# Single mutations in a nanobody designed against an SH3b domain-containing protein

The target is an SH3b domain-containing protein from Streptomyces termitum.

Target sequence: MAVKYYPVAPGYRLNVRSGPGTHYPVVRVLAEGATVPVHCQKPGEWVTGPYGTSCVWDSIGAGQYVSDSYVRTGSDGYVAPRCA

Starting nanobody, numbered sequentially along the chain: EVQLVESGGGQVETGGSLRLSCQASGSISSIDVMAWFRQRPGKEREFVATIFSSTGSTTYGSSVKGRFTISRDNAKSTVYLQMNSLKPEDTAVYYCYALDERGTSWGQGTQVTVSS

Predicted starting complex, target first:
Amino acid sequence: MAVKYYPVAPGYRLNVRSGPGTHYPVVRVLAEGATVPVHCQKPGEWVTGPYGTSCVWDSIGAGQYVSDSYVRTGSDGYVAPRCA
Amino acid sequence: EVQLVESGGGQVETGGSLRLSCQASGSISSIDVMAWFRQRPGKEREFVATIFSSTGSTTYGSSVKGRFTISRDNAKSTVYLQMNSLKPEDTAVYYCYALDERGTSWGQGTQVTVSS
């Protein structure tokens, strides 16, 4: 089953962290206009972004997390399986 | 589906205390996070406090840190918000929030009014 891709909010560069919170190191930065594969989602630090305040974090690869508050999923809950 | 019912709101003078309760019912075994939000007059709903089910850890909004404490009843799926040193700026409708595997749930809200 193919992983769904979702756009990052227009006009934002987005930090990718090694874990589900802003206290985890930034491992890369996504350019404006990026889309991300949302493999799984889990709760983490509450972040306020353009789509509201959310504790949901998206795993976009091994050791790579972004706050769902910057990702246009069309939902304030889970749109992918919860991370193991 | 998770249903959330808030209680404990009311009117209190500046410097006073209130304790809010939020009872979760229904499909509560999958709740990942419970939290409190508030909506002050003329403002958007804002984060107040959260407790994570797996770790029991808590975090707070900057305007309430040190004054408010979120906690959870060991025997029930109830979370509390102990609000101390209340200020007129804390006047708001307080909403309980839950995140579970099926999505998010919100309570109907309870009014807190802090008079000067």

All structures and changes in binding described here are computational predictions, and none has been checked by experiment.

## 1. p.Leu99Thr

In the binder's CDR3, Leu99 rests against target Val56 and Tyr78. Threonine gives a large predicted loss. The candidate cannot be placed reliably on the target, possibly because a shorter, more polar side chain covers this hydrophobic patch poorly.

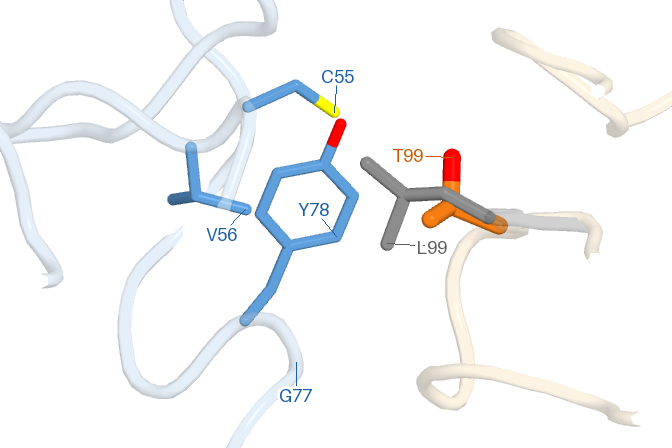
p.Leu99Thr overlaid on the earlier pose, with the old side chain gray, the new one orange, and target Cys55, Val56, Gly77 and Tyr78 blue. Here and below, any dashes link polar atoms that lie close in one sampled model; some don't hold up in repeat predictions, and the text doesn't count them.

## 2. p.Gly103Glu

Gly103 of CDR3 only grazes target Gly77. The predicted effect of glutamate is negative. It finds no lasting partner, and although binder Asp32 gains packing against target Tyr78, binder Ser30 loses its backbone hydrogen bond to target Arg82. Reduced loop flexibility may contribute.

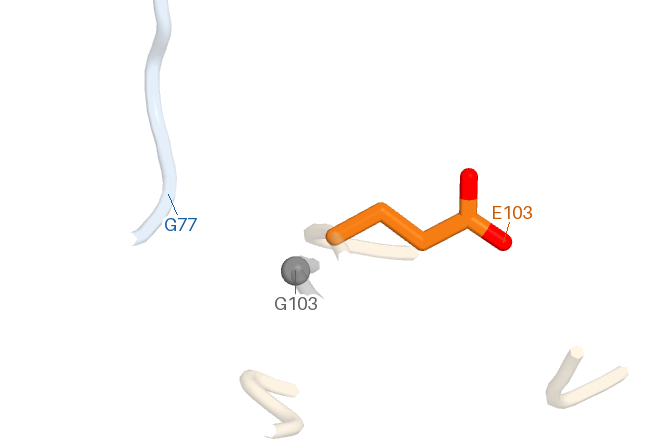
p.Gly103Glu beside target Gly77.

## 3. p.Asp32Pro

Asp32 in CDR1 lies against target Pro43 and Arg82, hydrogen-bonds to Tyr78 and forms a salt bridge with Arg82. A large loss is predicted for proline. No dependable binding geometry emerges, probably because proline can make neither polar interaction and also constrains the backbone.

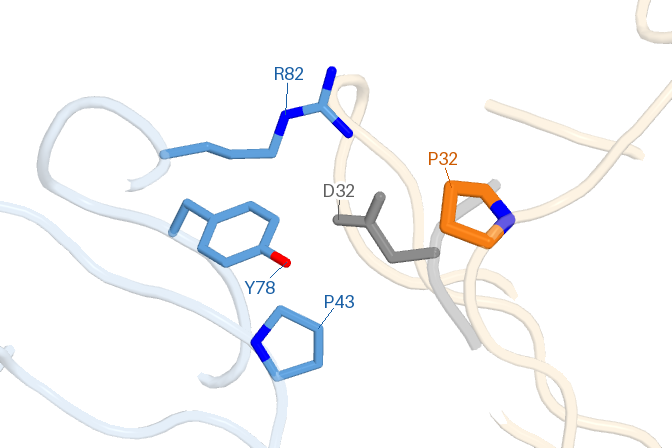
p.Asp32Pro overlaid on the earlier pose, with target Pro43, Tyr78 and Arg82.

## 4. p.Phe52Tyr

Phe52 in CDR2 contacts target Pro43 and Gly44. Tyrosine brings a predicted gain, making this candidate the best design so far. The ring keeps both contacts and adds a hydrogen bond to the Gly44 backbone. This plausibly outweighs losing the bond from binder Ser30 to target Arg82 and the contact of binder Val33 with target Trp46.

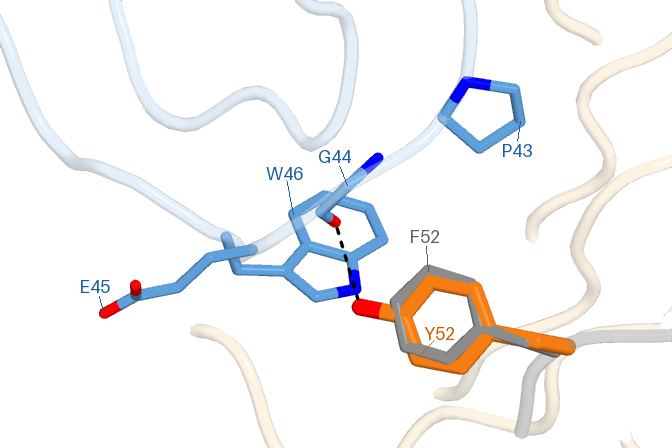
p.Phe52Tyr with target Pro43, Gly44, Glu45 and Trp46.

## 5. p.Ser54Ala

Ser54 in CDR2 has no persistent contact with the target. The predicted effect of alanine is about neutral, and serine is retained. Alanine makes no stable contact either, suggesting that the hydroxyl matters little.

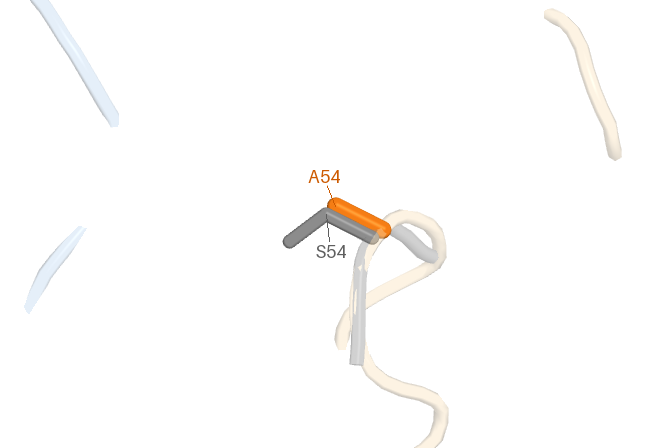
p.Ser54Ala, with no target residue near enough to draw.

## 6. p.Leu99Met

Methionine replaces the CDR3 leucine that meets target Val56 and Tyr78. Against the best design so far, the predicted loss is large. Both contacts survive, while binder Asp32 shifts its packing from target Pro43 to Tyr78. The contacts hardly explain this, though leucine's branched shape may fit better than a flexible chain.

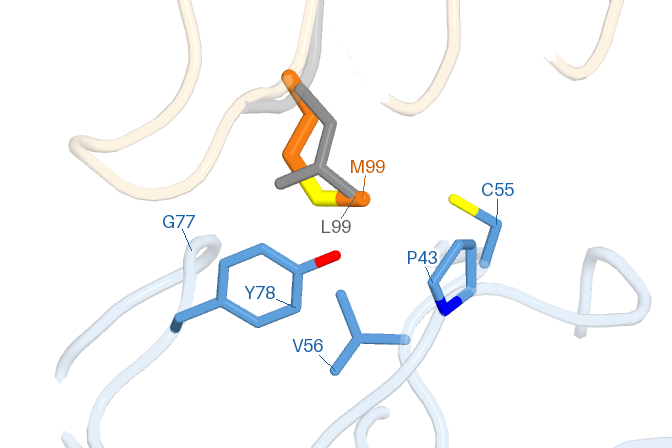
p.Leu99Met with target Pro43, Cys55, Val56, Gly77 and Tyr78.

## 7. p.Tyr52Trp

Binder Tyr52 sits against target Pro43 and Gly44 and hydrogen-bonds to the latter's backbone. With tryptophan, the predicted effect is strongly negative. Packing remains, but the hydrogen bond disappears, so the missing hydroxyl and the bulkier ring are both likely causes.

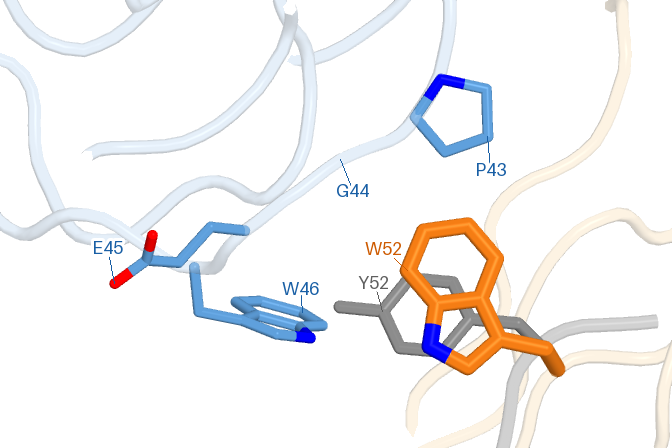
p.Tyr52Trp with target Pro43, Gly44, Glu45 and Trp46.

## 8. p.Thr104Val

Thr104 in CDR3 leans on target Asp76. The predicted effect of valine is positive, and the mutation is carried forward alongside Tyr52. Valine touches the same residue, so the contacts offer no clear reason. A methyl group may suit this spot better than a hydroxyl, or favor the local backbone shape.

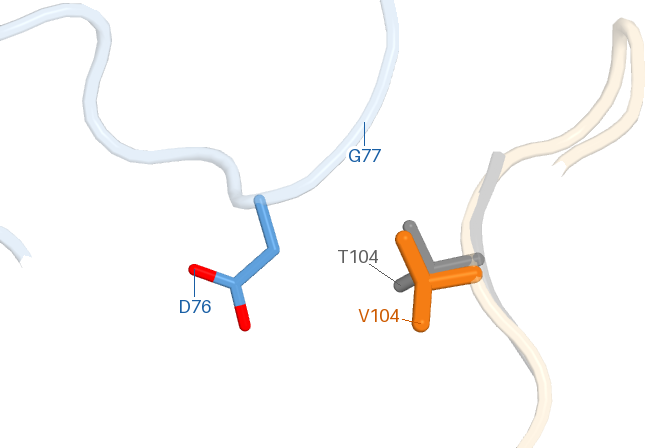
p.Thr104Val beside target Asp76 and Gly77.

## 9. p.Asp100Tyr

Asp100 in CDR3 makes only marginal contact with target Tyr78. Tyrosine yields a predicted gain and joins Tyr52 and Val104 in the best design so far. Its contact is just as marginal, leaving the gain unexplained, although an indirect influence on the loop's conformation is possible.

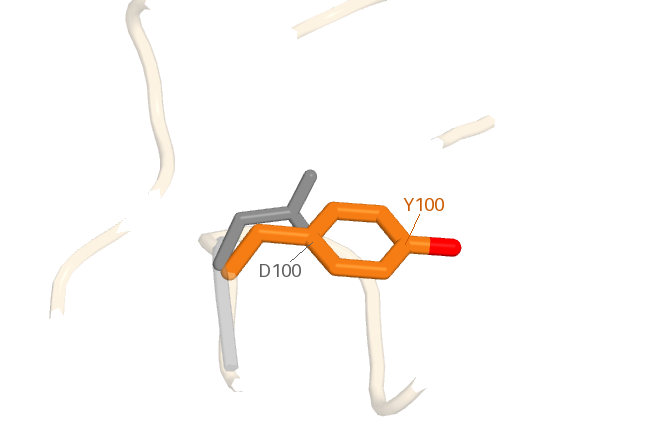
p.Asp100Tyr, with no target residue near enough to draw.

## 10. p.Asp32Ile

In the best design so far, Asp32 hydrogen-bonds to target Tyr78 and pairs with the charge of Arg82. Isoleucine produces a large predicted loss. It packs against target Pro43, Tyr78 and Arg82; binder Glu101 gains a backbone-to-backbone hydrogen bond with Tyr78, while binder Leu99 stops packing on that residue. Nonpolar contact apparently cannot replace aspartate's polar interactions.

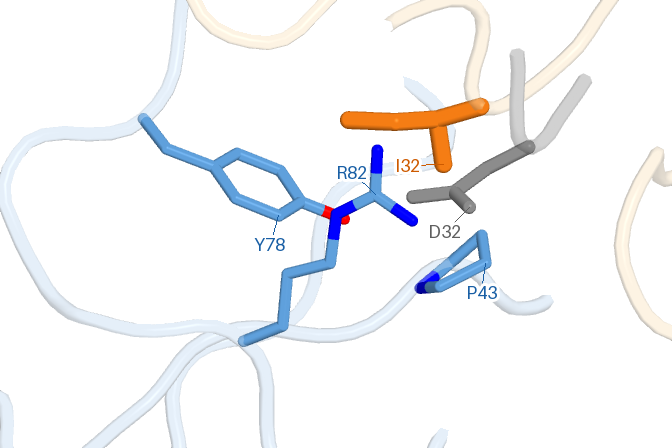
p.Asp32Ile with target Pro43, Tyr78 and Arg82.

## 11. p.Val33Leu

Val33 in CDR1 nestles against target Pro43 and Cys55. The predicted effect of leucine is strongly negative. Only the Cys55 contact remains, and binder Tyr52 also loses Pro43, suggesting that the longer side chain disturbs the neighboring fit.

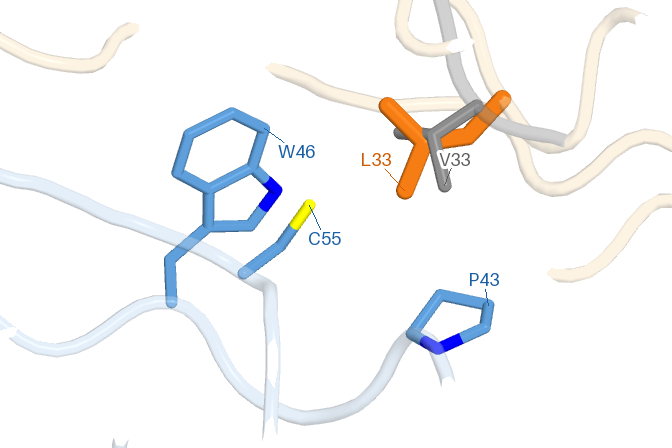
p.Val33Leu with target Pro43, Trp46 and Cys55.

## 12. p.Val33Trp

This candidate puts tryptophan in place of binder Val33, which touches target Pro43 and Cys55. A large predicted loss follows. The modelled complex is too uncertain to assign contacts, and the indole ring probably exceeds the available space.

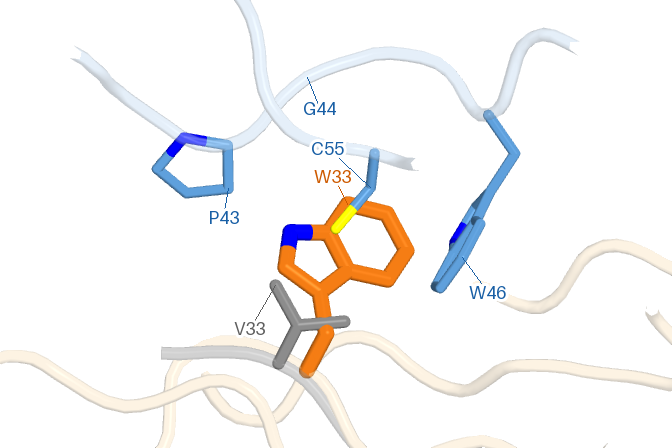
p.Val33Trp with target Pro43, Gly44, Trp46 and Cys55.

## 13. p.Asp32Ser

Serine replaces binder Asp32, the partner of target Tyr78 and Arg82. The result is a predicted loss. Serine preserves the hydrogen bond to Tyr78 but not the salt bridge, and the backbone bond from binder Ser30 to Arg82, which had re-formed, is also lost. Keeping one polar interaction may explain why serine costs less than proline or isoleucine.

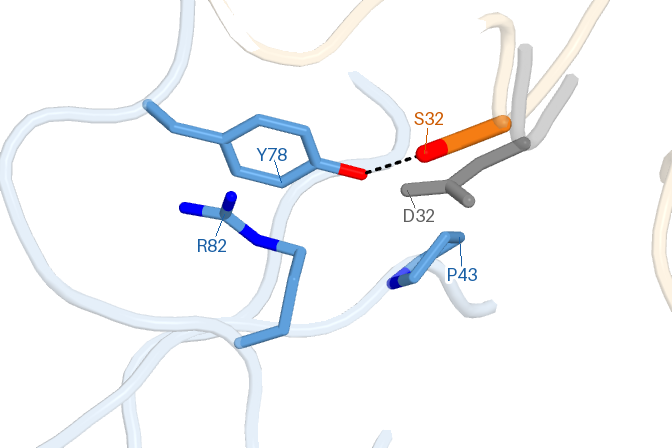
p.Asp32Ser with target Pro43, Tyr78 and Arg82.

## 14. p.Tyr100Arg

Tyr100 in CDR3 just brushes target Tyr78. For arginine, the predicted effect is negative. It remains equally peripheral, while binder Asp32 gains contact with target Pro43 and binder Ser30 loses its backbone bond to target Arg82. Since tyrosine outperforms both aspartate and arginine, the loop may prefer an uncharged or aromatic residue here.

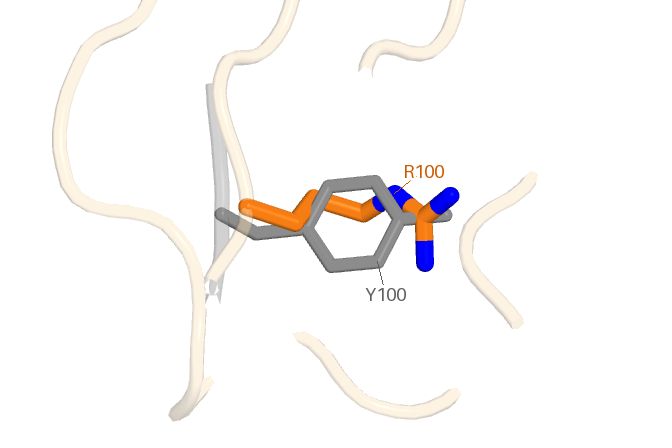
p.Tyr100Arg, with no target residue near enough to draw.

## 15. p.Ala35Leu

Ala35 in CDR1 abuts target Trp46. Leucine leads to a large predicted loss. No reliable arrangement of the complex is found. Binder Phe37, Phe47, Thr50 and Tyr97 also surround Trp46, so leucine likely takes up room that the target's ring needs.

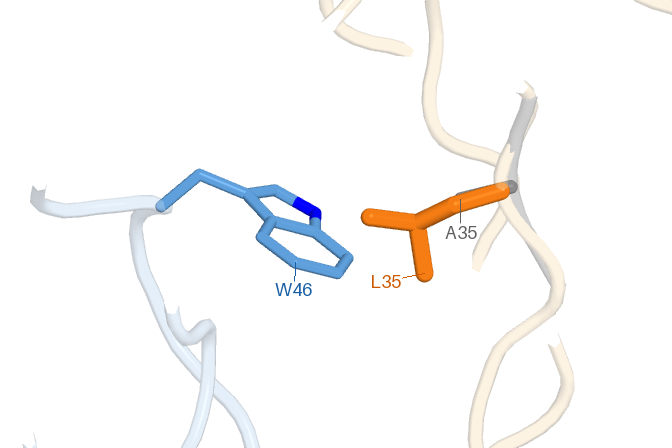
p.Ala35Leu overlaid on the earlier pose, with target Trp46.

## 16. p.Val33Ile

Isoleucine adds one carbon to binder Val33, which contacts target Pro43 and Cys55. The predicted loss is large. Both contacts persist, but binder Tyr52 loses Pro43, as it does with leucine at position 33. Even a little extra bulk seems to upset the adjacent packing.

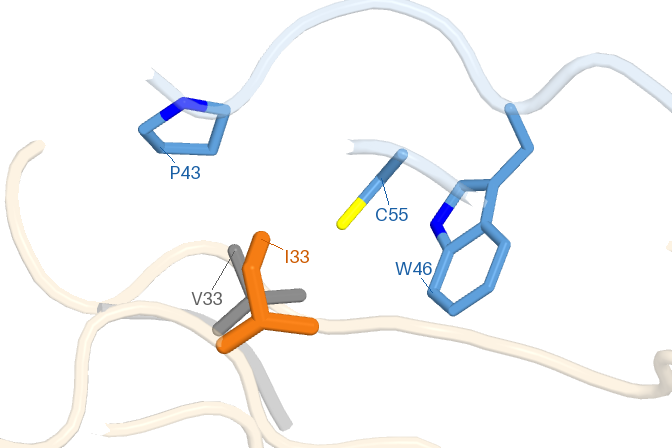
p.Val33Ile with target Pro43, Trp46 and Cys55.

## 17. p.Leu99Tyr

Tyrosine takes the place of binder Leu99, which lies against target Val56 and Tyr78. Its predicted effect is strongly negative. The candidate has no well-defined placement on the target. Together with threonine and methionine, this suggests a site closely matched to leucine's size and shape.

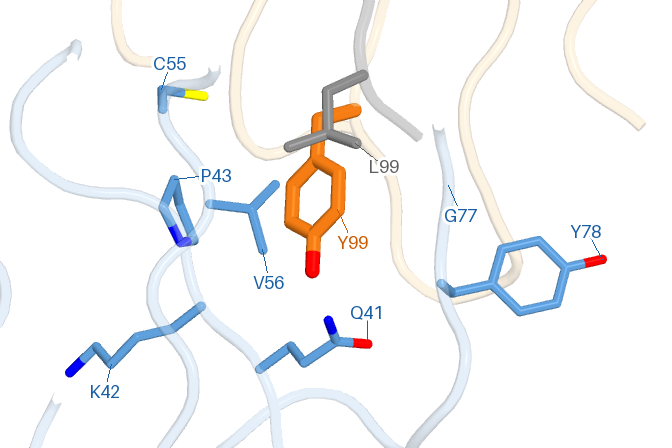
p.Leu99Tyr with nearby target residues including Pro43, Cys55, Val56 and Tyr78.

## Final design

The best design overall is candidate 9, which carries p.Phe52Tyr, p.Thr104Val and p.Asp100Tyr and shows a large predicted gain over the starting nanobody.

Final sequence: EVQLVESGGGQVETGGSLRLSCQASGSISSIDVMAWFRQRPGKEREFVATIYSSTGSTTYGSSVKGRFTISRDNAKSTVYLQMNSLKPEDTAVYYCYALYERGVSWGQGTQVTVSS

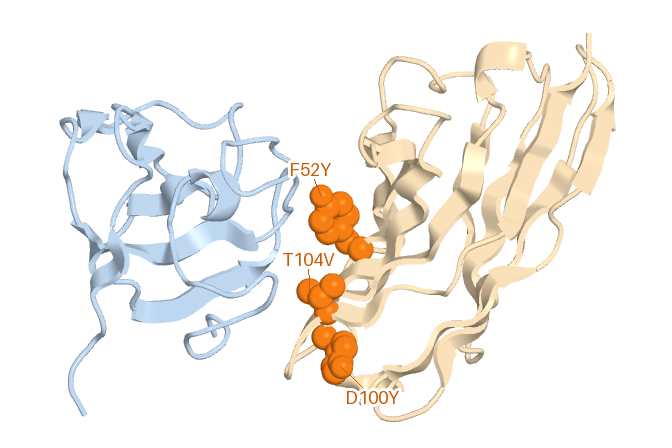
The final complex, with the target pale blue, the binder pale orange and the side chains that differ from the start as orange spheres.

## What the target wants from a binder

The predictions favor a largely aromatic pocket around target Trp46, formed by binder Ala35, Phe37, Phe47, Tyr97 and a hydrogen-bonding Thr50. Of these, only position 35 is varied, and there small alanine is preferred to leucine. Nearby hydrophobic contacts appear to depend on exact shape: valine at binder position 33 against target Pro43 and Cys55, and leucine at 99 against target Val56 and Tyr78.

Among polar contacts, the predictions favor aspartate at binder position 32, engaging target Tyr78 and Arg82, and tyrosine at 52, reaching the backbone of target Gly44. Binder Glu101 supplies another modelled salt bridge to Arg82, although its contribution is untested. In CDR3, Val104 and Tyr100 are favored without making new contacts.

The changes predicted to hurt, and so to avoid, are extra bulk at binder positions 33 and 35, replacement of Asp32 or Leu99, tryptophan at 52, and the charged residues tried at 100 and 103. Keeping the same contact partners is no guarantee, since even the conservative p.Val33Ile and p.Leu99Met bring large predicted losses.